# Side-chain replacements in a nanobody against a DUF3718 protein

## The starting interface

The starting design was a 118-residue nanobody directed at a DUF3718 domain-containing protein from Gammaproteobacteria. All structures and outcomes described here were computed, and none was measured.

Target sequence: MKSFILGSLIAATAVAGVSFSQPAKAQNELALSLCTYVQGDDTMRLRKKLRDSRVRMRDVYSGIQCNGQSLLQFAMTNGSNEIGTFMVGRLSVDDLASSGDYQWAQQNGHGGSPIAAAIKERAGL

Starting binder: QVQLVETGGGLVQPGGSLKLSCAASGSISNFFLMGWYRQAPGKQRELVATMSNVDITMSEDSVKGRFTISRDNAKNTVYLQMNSLKPEDTAVYYCNAVSKSRSGTKYWGQGTQVTVSS

Folding the sequences together gives this model.
Amino acid sequence: MKSFILGSLIAATAVAGVSFSQPAKAQNELALSLCTYVQGDDTMRLRKKLRDSRVRMRDVYSGIQCNGQSLLQFAMTNGSNEIGTFMVGRLSVDDLASSGDYQWAQQNGHGGSPIAAAIKERAGL
Amino acid sequence: QVQLVETGGGLVQPGGSLKLSCAASGSISNFFLMGWYRQAPGKQRELVATMSNVDITMSEDSVKGRFTISRDNAKNTVYLQMNSLKPEDTAVYYCNAVSKSRSGTKYWGQGTQVTVSS
């Protein structure tokens, strides 16, 4: 896959040329939407947004930050347990194990979070 | 402690327009997210529009094309321009903000009533 610099995959997409003008704008609006839905624990709108944008959570997760936090970290900060456990279920075991989100939870006062528990269980930590 | 105060609500006929203002008691440049929510009688509060600290905006599908969020940093004010109003837009409209701080402190206004009726 590709390394990404902005809150997104890409590098990513098999775009002609290196410009991300349309994908970066859609990604920035997508990032805003996901941060907003996570803040509000709005799983239904997050699911709809992923579907309408034709992306999977695993495809965009590493490229999105909310207030300097990953989507799962932001969910833990906001107590957004429904959307957080939903997102854990949509990420690969390898992505969860390598994300640092479980360690972050332990280090930032979120070790008791149901989201941290879901990460631990799914990633085998 | 930041306070948010909404103004600009009122009674308007279908097809009309209103502009809501959310005045903050502190600098809105310290917010990560700024947004408008609404709650109609008997319903849960729902997102209407949201804006990032780098001026990316979005509006929910039910109001897309009709409602626009904006801000004026010099006035520490967030706006919601509401056009082509419909009776189903009748609700109390709340301003919300999330601070850039690590705790992500959330602030809510007390709301302003918007009534769309002939």

Numbering is sequential along each chain and follows no antibody scheme. The binder lay across a largely helical surface, with Phe32 of CDR1 against target Cys35, Cys66, Asn67 and Phe74. CDR2 covered the helix from target Asn28 to Tyr37, while CDR3 met target Gln39, Asn67 and Asn78. Framework residues Glu60 and Asp61 formed salt bridges with target Arg45 and Lys48, respectively.

Each mutant carried several binder replacements and was compared with the incumbent, the best design up to that point.

## CDR2 and CDR3

Thr50Ser/Lys100Glu/Ser103Arg altered a threonine that packed against target Leu32 and Thr36 and hydrogen-bonded to the latter. Lys100 had bonded to target Asn67 through its backbone, and Ser103 had grazed target Thr77. The mutant was predicted to engage the target far less tightly than the incumbent. No reliable pose emerged, so the lost methyl group and the charge changes could not be weighed separately.

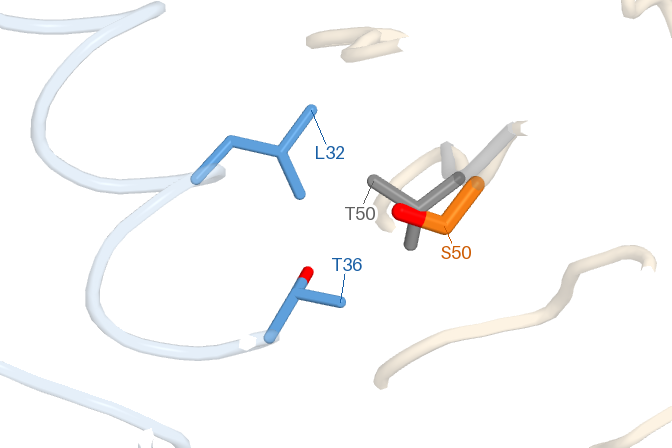
Thr50Ser near target Leu32 and Thr36, overlaid on the earlier pose, with the old side chain gray, the new one orange and target residues blue. The close-ups each come from a single predicted structure, whose polar contacts are dashed; some don't hold up in repeat predictions, and the text doesn't count them.

In Ser52Asn/Val98Ile/Thr105Glu, Ser52 had only brushed target Leu32, Val98 had packed against target Gln39, and Thr105 had lacked a steady partner. This variant was expected to surpass the incumbent, and replaced it. Asn52 now packed against Leu32 and Ile98 retained Gln39, while Glu105 stayed free. Slightly larger side chains may have filled the interface better, outweighing a lost hydrogen bond between binder Lys106 and target Asn78.

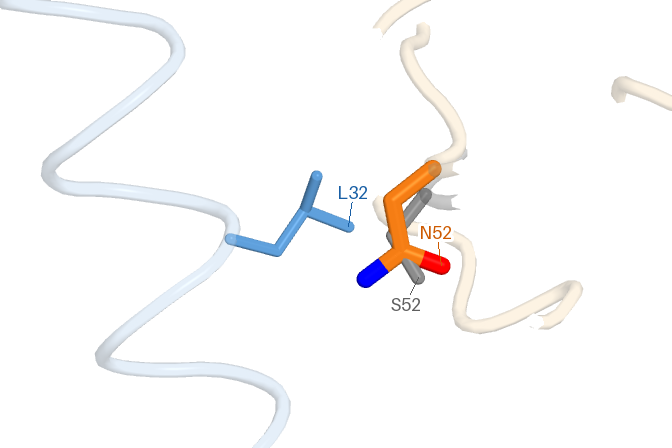
Ser52Asn beside target Leu32.

Ile56Arg/Arg102Ser replaced an isoleucine resting on target Asn28 and Leu32, and an arginine whose backbone bonded to target Gln69. The computed verdict was strongly detrimental. The complex could not be modelled confidently; a long, charged side chain may have been poorly suited to the leucine surface.

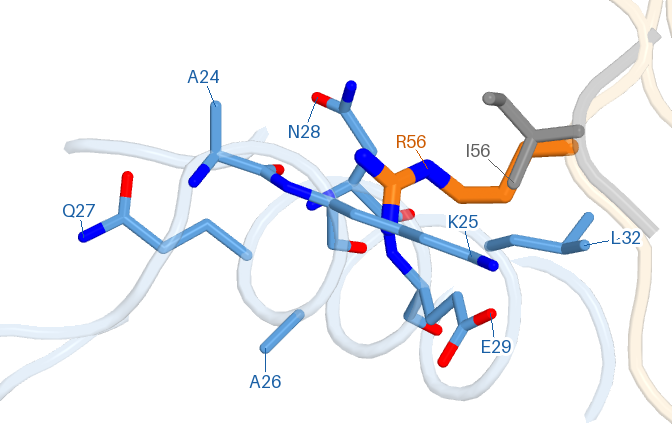
Ile56Arg overlaid on the earlier pose, near target Asn28, Glu29 and Leu32.

## CDR1 and the surface around target Phe74

Leu33Tyr/Gly104Asp changed a leucine packed against target Phe74 and a glycine that skimmed target Asn67 and Thr77. Predicted binding moved sharply downward. With no dependable pose to inspect, crowding by the ring and the cost of placing a carboxylate near the target both remained plausible.

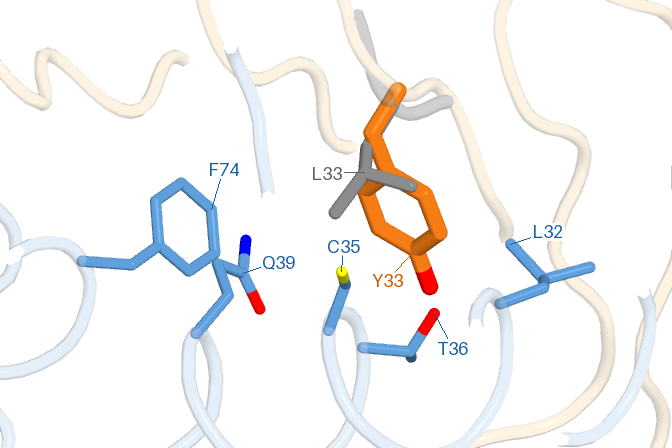
Leu33Tyr overlaid on the earlier pose, among target Leu32, Cys35, Thr36, Gln39 and Phe74.

Phe32Trp/Leu33Val changed the ring seated on target Cys35, Cys66, Asn67 and Phe74, together with the adjacent leucine on Phe74. The modelled binder appeared to bind less tightly. Trp32 kept those partners, but Val33 left Phe74 and only grazed target Leu32. Binder Thr50 also lost its packing, suggesting that the new pair fitted the helix less well.

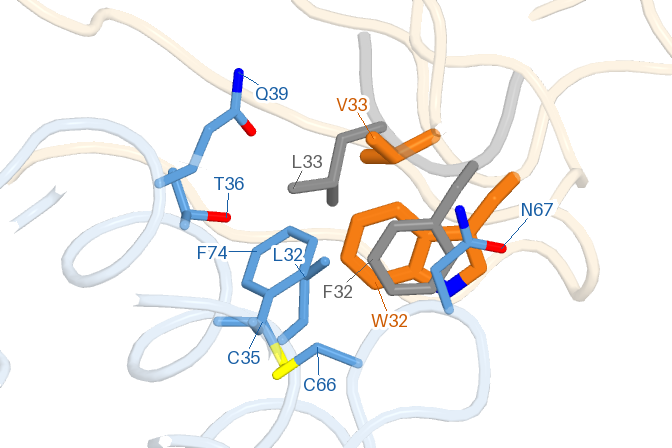
Phe32Trp/Leu33Val with target Leu32, Cys35, Cys66, Asn67 and Phe74.

Leu33Asp/Thr50Gly removed the leucine on target Phe74 and the threonine on target Leu32 and Thr36. The prediction pointed to a large loss of affinity. No trustworthy pose was found, possibly because charge had entered a nonpolar contact while glycine gave up both packing and a hydroxyl group.

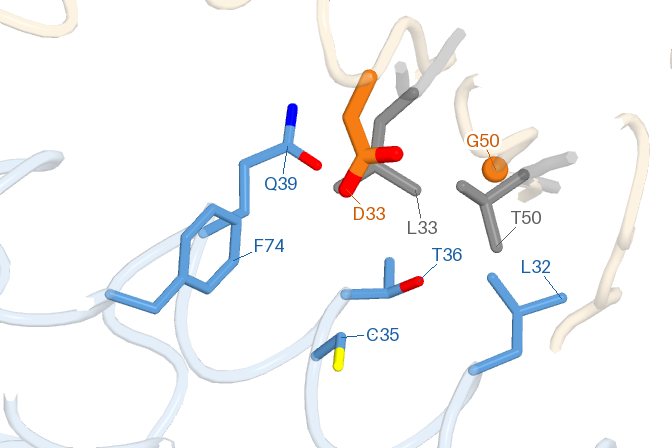
Leu33Asp/Thr50Gly near target Leu32, Thr36 and Phe74.

Leu33Phe/Ile56Leu kept hydrophobic residues at the contacts with target Phe74 and with target Asn28 and Leu32, respectively. The mutant was predicted to bind much less tightly than the incumbent. Phe33 lay against target Thr36 and Gln39, and Leu56 added target Glu29. However, binder Phe32 lost target Cys35, and binder Thr50 and Asn52 lost Leu32, so the new shapes probably displaced their neighbours.

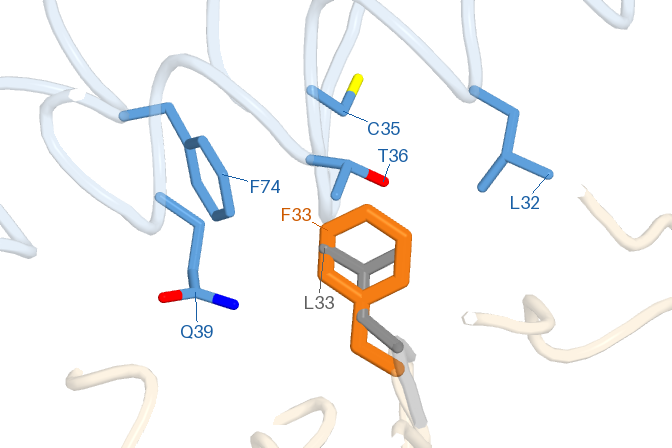
Leu33Phe among target Thr36, Gln39 and Phe74.

## Contacts with target Leu32 and Gln39

Val54Ser/Ile56Val changed a valine without steady contacts and shortened the isoleucine on target Asn28 and Leu32. It was expected to bind better than the incumbent and was carried forward. Val56 kept both partners and Ser54 acquired none, so the contacts did not explain the gain. Making an exposed position polar may have helped.

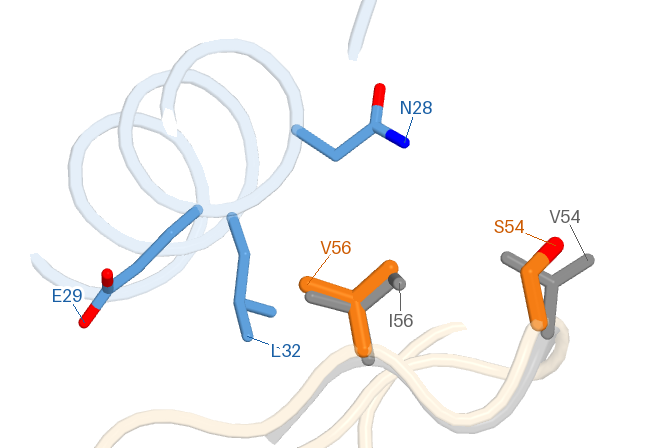
Ile56Val/Val54Ser with target Asn28, Glu29 and Leu32.

In Asn53Asp/Ile98Leu, the asparagine had made no lasting contact and the isoleucine had packed against target Gln39. The computed effect was beneficial, and this mutant became the incumbent. Asp53 remained free, whereas Leu98 reached both Gln39 and target Phe74. Binder Leu33 also gained Gln39, although binder Tyr37 lost its hydrogen bond there. Leucine's branching, farther from the backbone, plausibly helped it span the two helices.

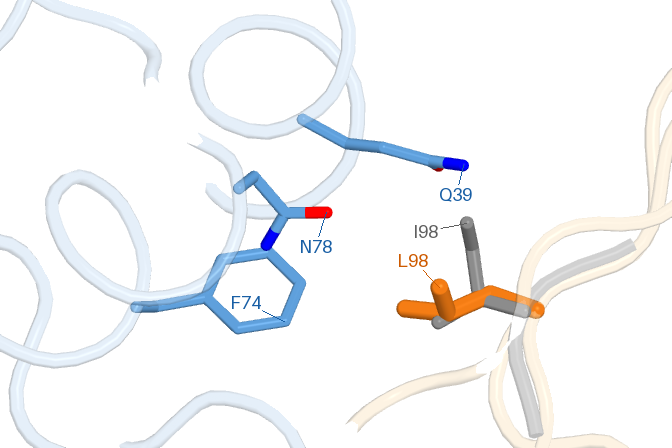
Ile98Leu with target Gln39, Phe74 and Asn78.

## The CDR2 edge and the framework contacts

Phe32Tyr/Val56Leu/Ser101Arg altered the ring on the target's Cys35, Cys66, Asn67 and Phe74, the valine on its Asn28, Glu29 and Leu32, and a serine backbone-bonded to its Asn67. Predicted affinity fell steeply. The binder adopted another pose, with Tyr32 hydrogen-bonded to target Asp42, the Arg101 backbone bonded to target Arg45, and Leu56 retaining only Leu32. The original site may not have accommodated the added hydroxyl or bulk.

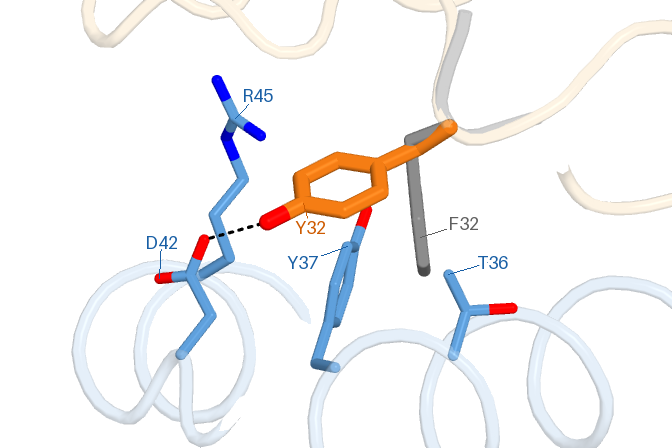
Phe32Tyr with target Thr36, Tyr37, Asp42 and Arg45, the old binder overlaid on the new pose.

Val56Leu/Arg102Pro lengthened the valine on target Asn28, Glu29 and Leu32 and replaced an arginine lightly touching target Gln69 and Thr77. In the model, binding appeared far weaker. The pose shifted: Leu56 kept only Leu32, Pro102 grazed target Lys48, and binder Leu47 lost contacts with target Tyr37 and Arg45. Proline may have constrained CDR3 unfavorably, though its effect was not isolated.

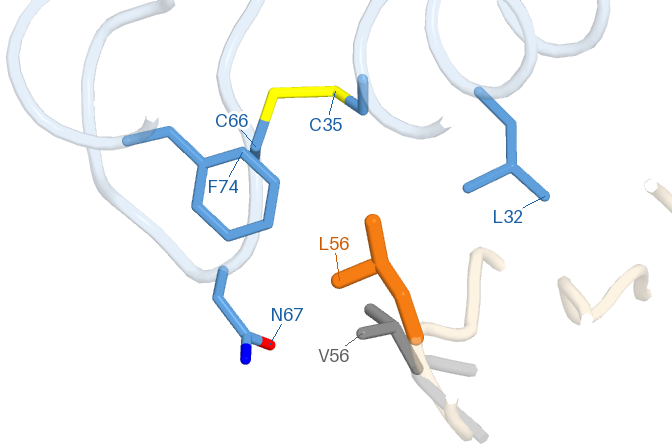
Val56Leu with target Leu32, Cys35, Asn67 and Phe74, the old binder overlaid on the new pose.

Met58Leu/Leu98Ile changed the residues packed against target Ser33 and Tyr37, and against target Gln39 and Phe74, respectively. A loss of affinity was predicted. Ile98 kept its partners and Leu58 added target Leu32 and Thr36, but binder Glu46 lost a salt bridge and Leu47 a backbone bond, both to target Arg45. The extra packing apparently did not compensate.

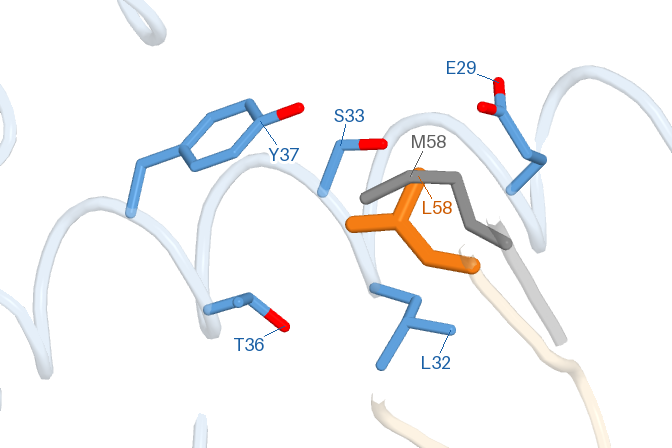
Met58Leu with target Leu32, Ser33, Thr36 and Tyr37.

Val56Leu/Asn96Tyr/Leu98Ile altered the valine near target Leu32 and two partners of target Gln39, the hydrogen-bonding Asn96 and the packing Leu98. Its modelled binding was much weaker than the incumbent's. In a different pose, Leu56 occupied the patch around target Cys35 and Phe74, while Tyr96 and Ile98 merely brushed target Glu29. Tyrosine was probably too large to reproduce the bond to Gln39.

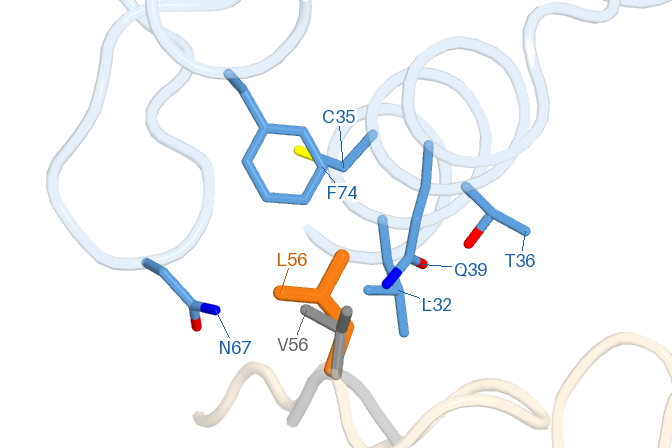
Val56Leu with target Leu32, Cys35, Asn67 and Phe74, the old binder overlaid on the new pose.

## CDR3, CDR1 and the loop around target Asn67

Val56Leu/Ser101Lys/Arg102Asn changed the valine on target Asn28, Glu29 and Leu32, the serine bonded to target Asn67, and the arginine skimming target Gln69 and Thr77. The variant was expected to fall short of the incumbent. Leu56 kept its partners, but neither Lys101 nor Asn102 held a steady contact. Binder Lys100 also lost its bond to Asn67, suggesting that CDR3 had loosened.

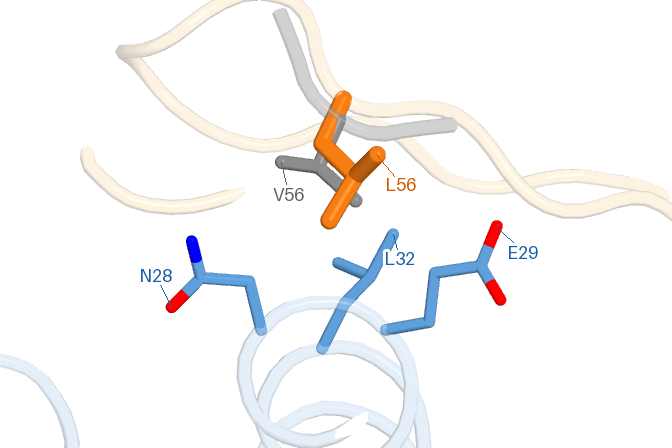
Val56Leu with target Asn28, Glu29 and Leu32.

Phe32Ile/Ser101Gly removed the ring on target Cys35, Cys66, Asn67 and Phe74, and the side chain of the serine backbone-bonded to Asn67. The computed effect was detrimental. Gly101 preserved that bond, but Ile32 reached only Asn67, and binder Asn96 and Lys100 lost hydrogen bonds. Isoleucine probably could not cover the surface that the flat ring had.

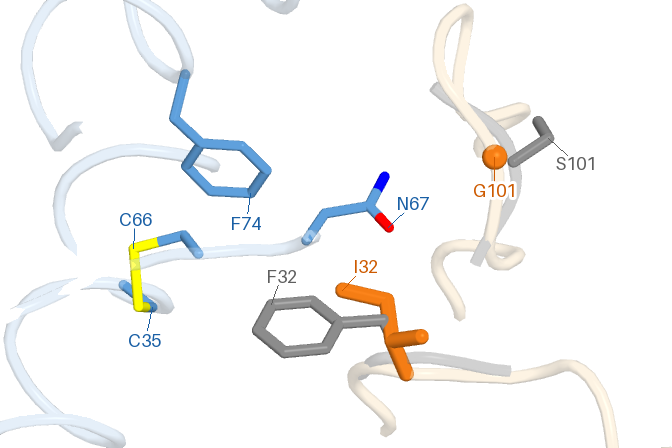
Phe32Ile/Ser101Gly with target Cys35, Cys66, Asn67 and Phe74.

Leu33Phe/Arg102Lys replaced the leucine then packed against target Gln39 and the arginine grazing target Gln69 and Thr77. Predicted binding went down. Lys102 touched the same residues, whereas Phe33 lay against target Leu32, Thr36 and Phe74. Binder Thr50 lost its hydrogen bond to Thr36, again suggesting that a ring here disturbed its neighbours.

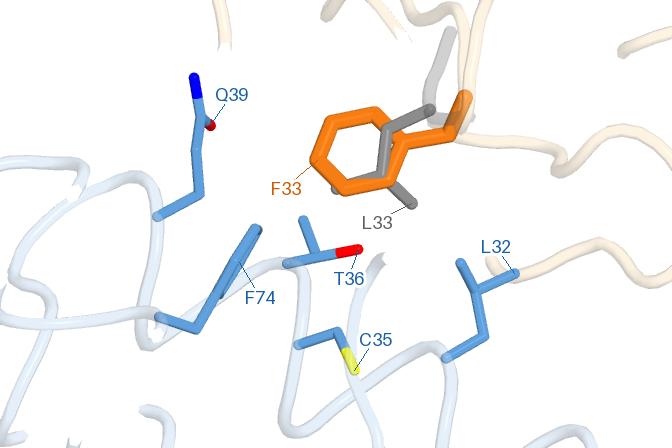
Leu33Phe with target Leu32, Thr36, Gln39 and Phe74.

Phe32Ile/Asn52Tyr/Ser99Arg changed the ring on the target's Cys35, Cys66, Asn67 and Phe74, the asparagine on its Leu32, and a serine just touching its Asn67. The modelled binder appeared to bind far less tightly. Tyr52 packed against target Ala31 and Leu32 and bonded to the latter's backbone, and the Arg99 backbone bonded to Asn67. Ile32 again kept only Asn67, and framework contacts with target Arg45 were lost, which together probably outweighed the additions.

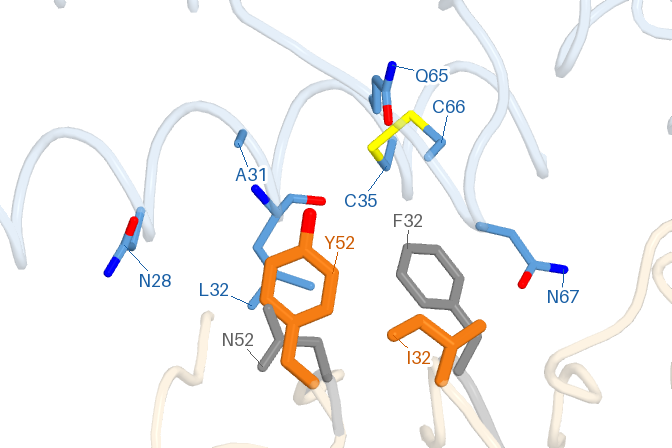
Phe32Ile/Asn52Tyr with target Ala31, Leu32, Cys35, Cys66 and Asn67.

## The resulting interface

The best design carried Ser52Asn/Asn53Asp/Val54Ser/Ile56Val/Val98Leu/Thr105Glu. It had a confidently modelled interface and was predicted to bind far better than the starting design.

Final binder: QVQLVETGGGLVQPGGSLKLSCAASGSISNFFLMGWYRQAPGKQRELVATMNDSDVTMSEDSVKGRFTISRDNAKNTVYLQMNSLKPEDTAVYYCNALSKSRSGEKYWGQGTQVTVSS

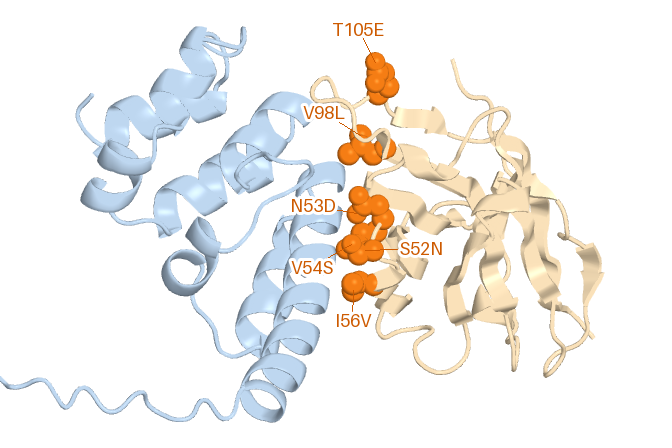
The final complex, with the target pale blue, the binder pale orange and side chains differing from the start as orange spheres.

Because no replacement was tested alone, the preferences at individual positions were inferences. The predictions favored phenylalanine at binder position 32, covering target Cys35, Cys66, Asn67 and Phe74, with leucines at 33 and 98 around target Gln39 and Phe74. Along the helix from target Leu32 to Tyr37, they favored threonine at 50 for packing and hydrogen bonding, compact asparagine and valine at 52 and 56, and methionine at 58. Polar or acidic residues were accepted at 53, 54 and 105, away from the contact surface.

The favored polar contacts were binder Asn96 with target Gln39, the backbone of binder residues 100 and 101 with target Asn67, and framework carboxylates with target Arg45 and Lys48. The predictions argued against replacing binder Phe32, Leu33 or Thr50, and against leucine or arginine at 56, since every such mutant ranked below its incumbent. Added contacts were generally unhelpful when they came at the expense of established ones.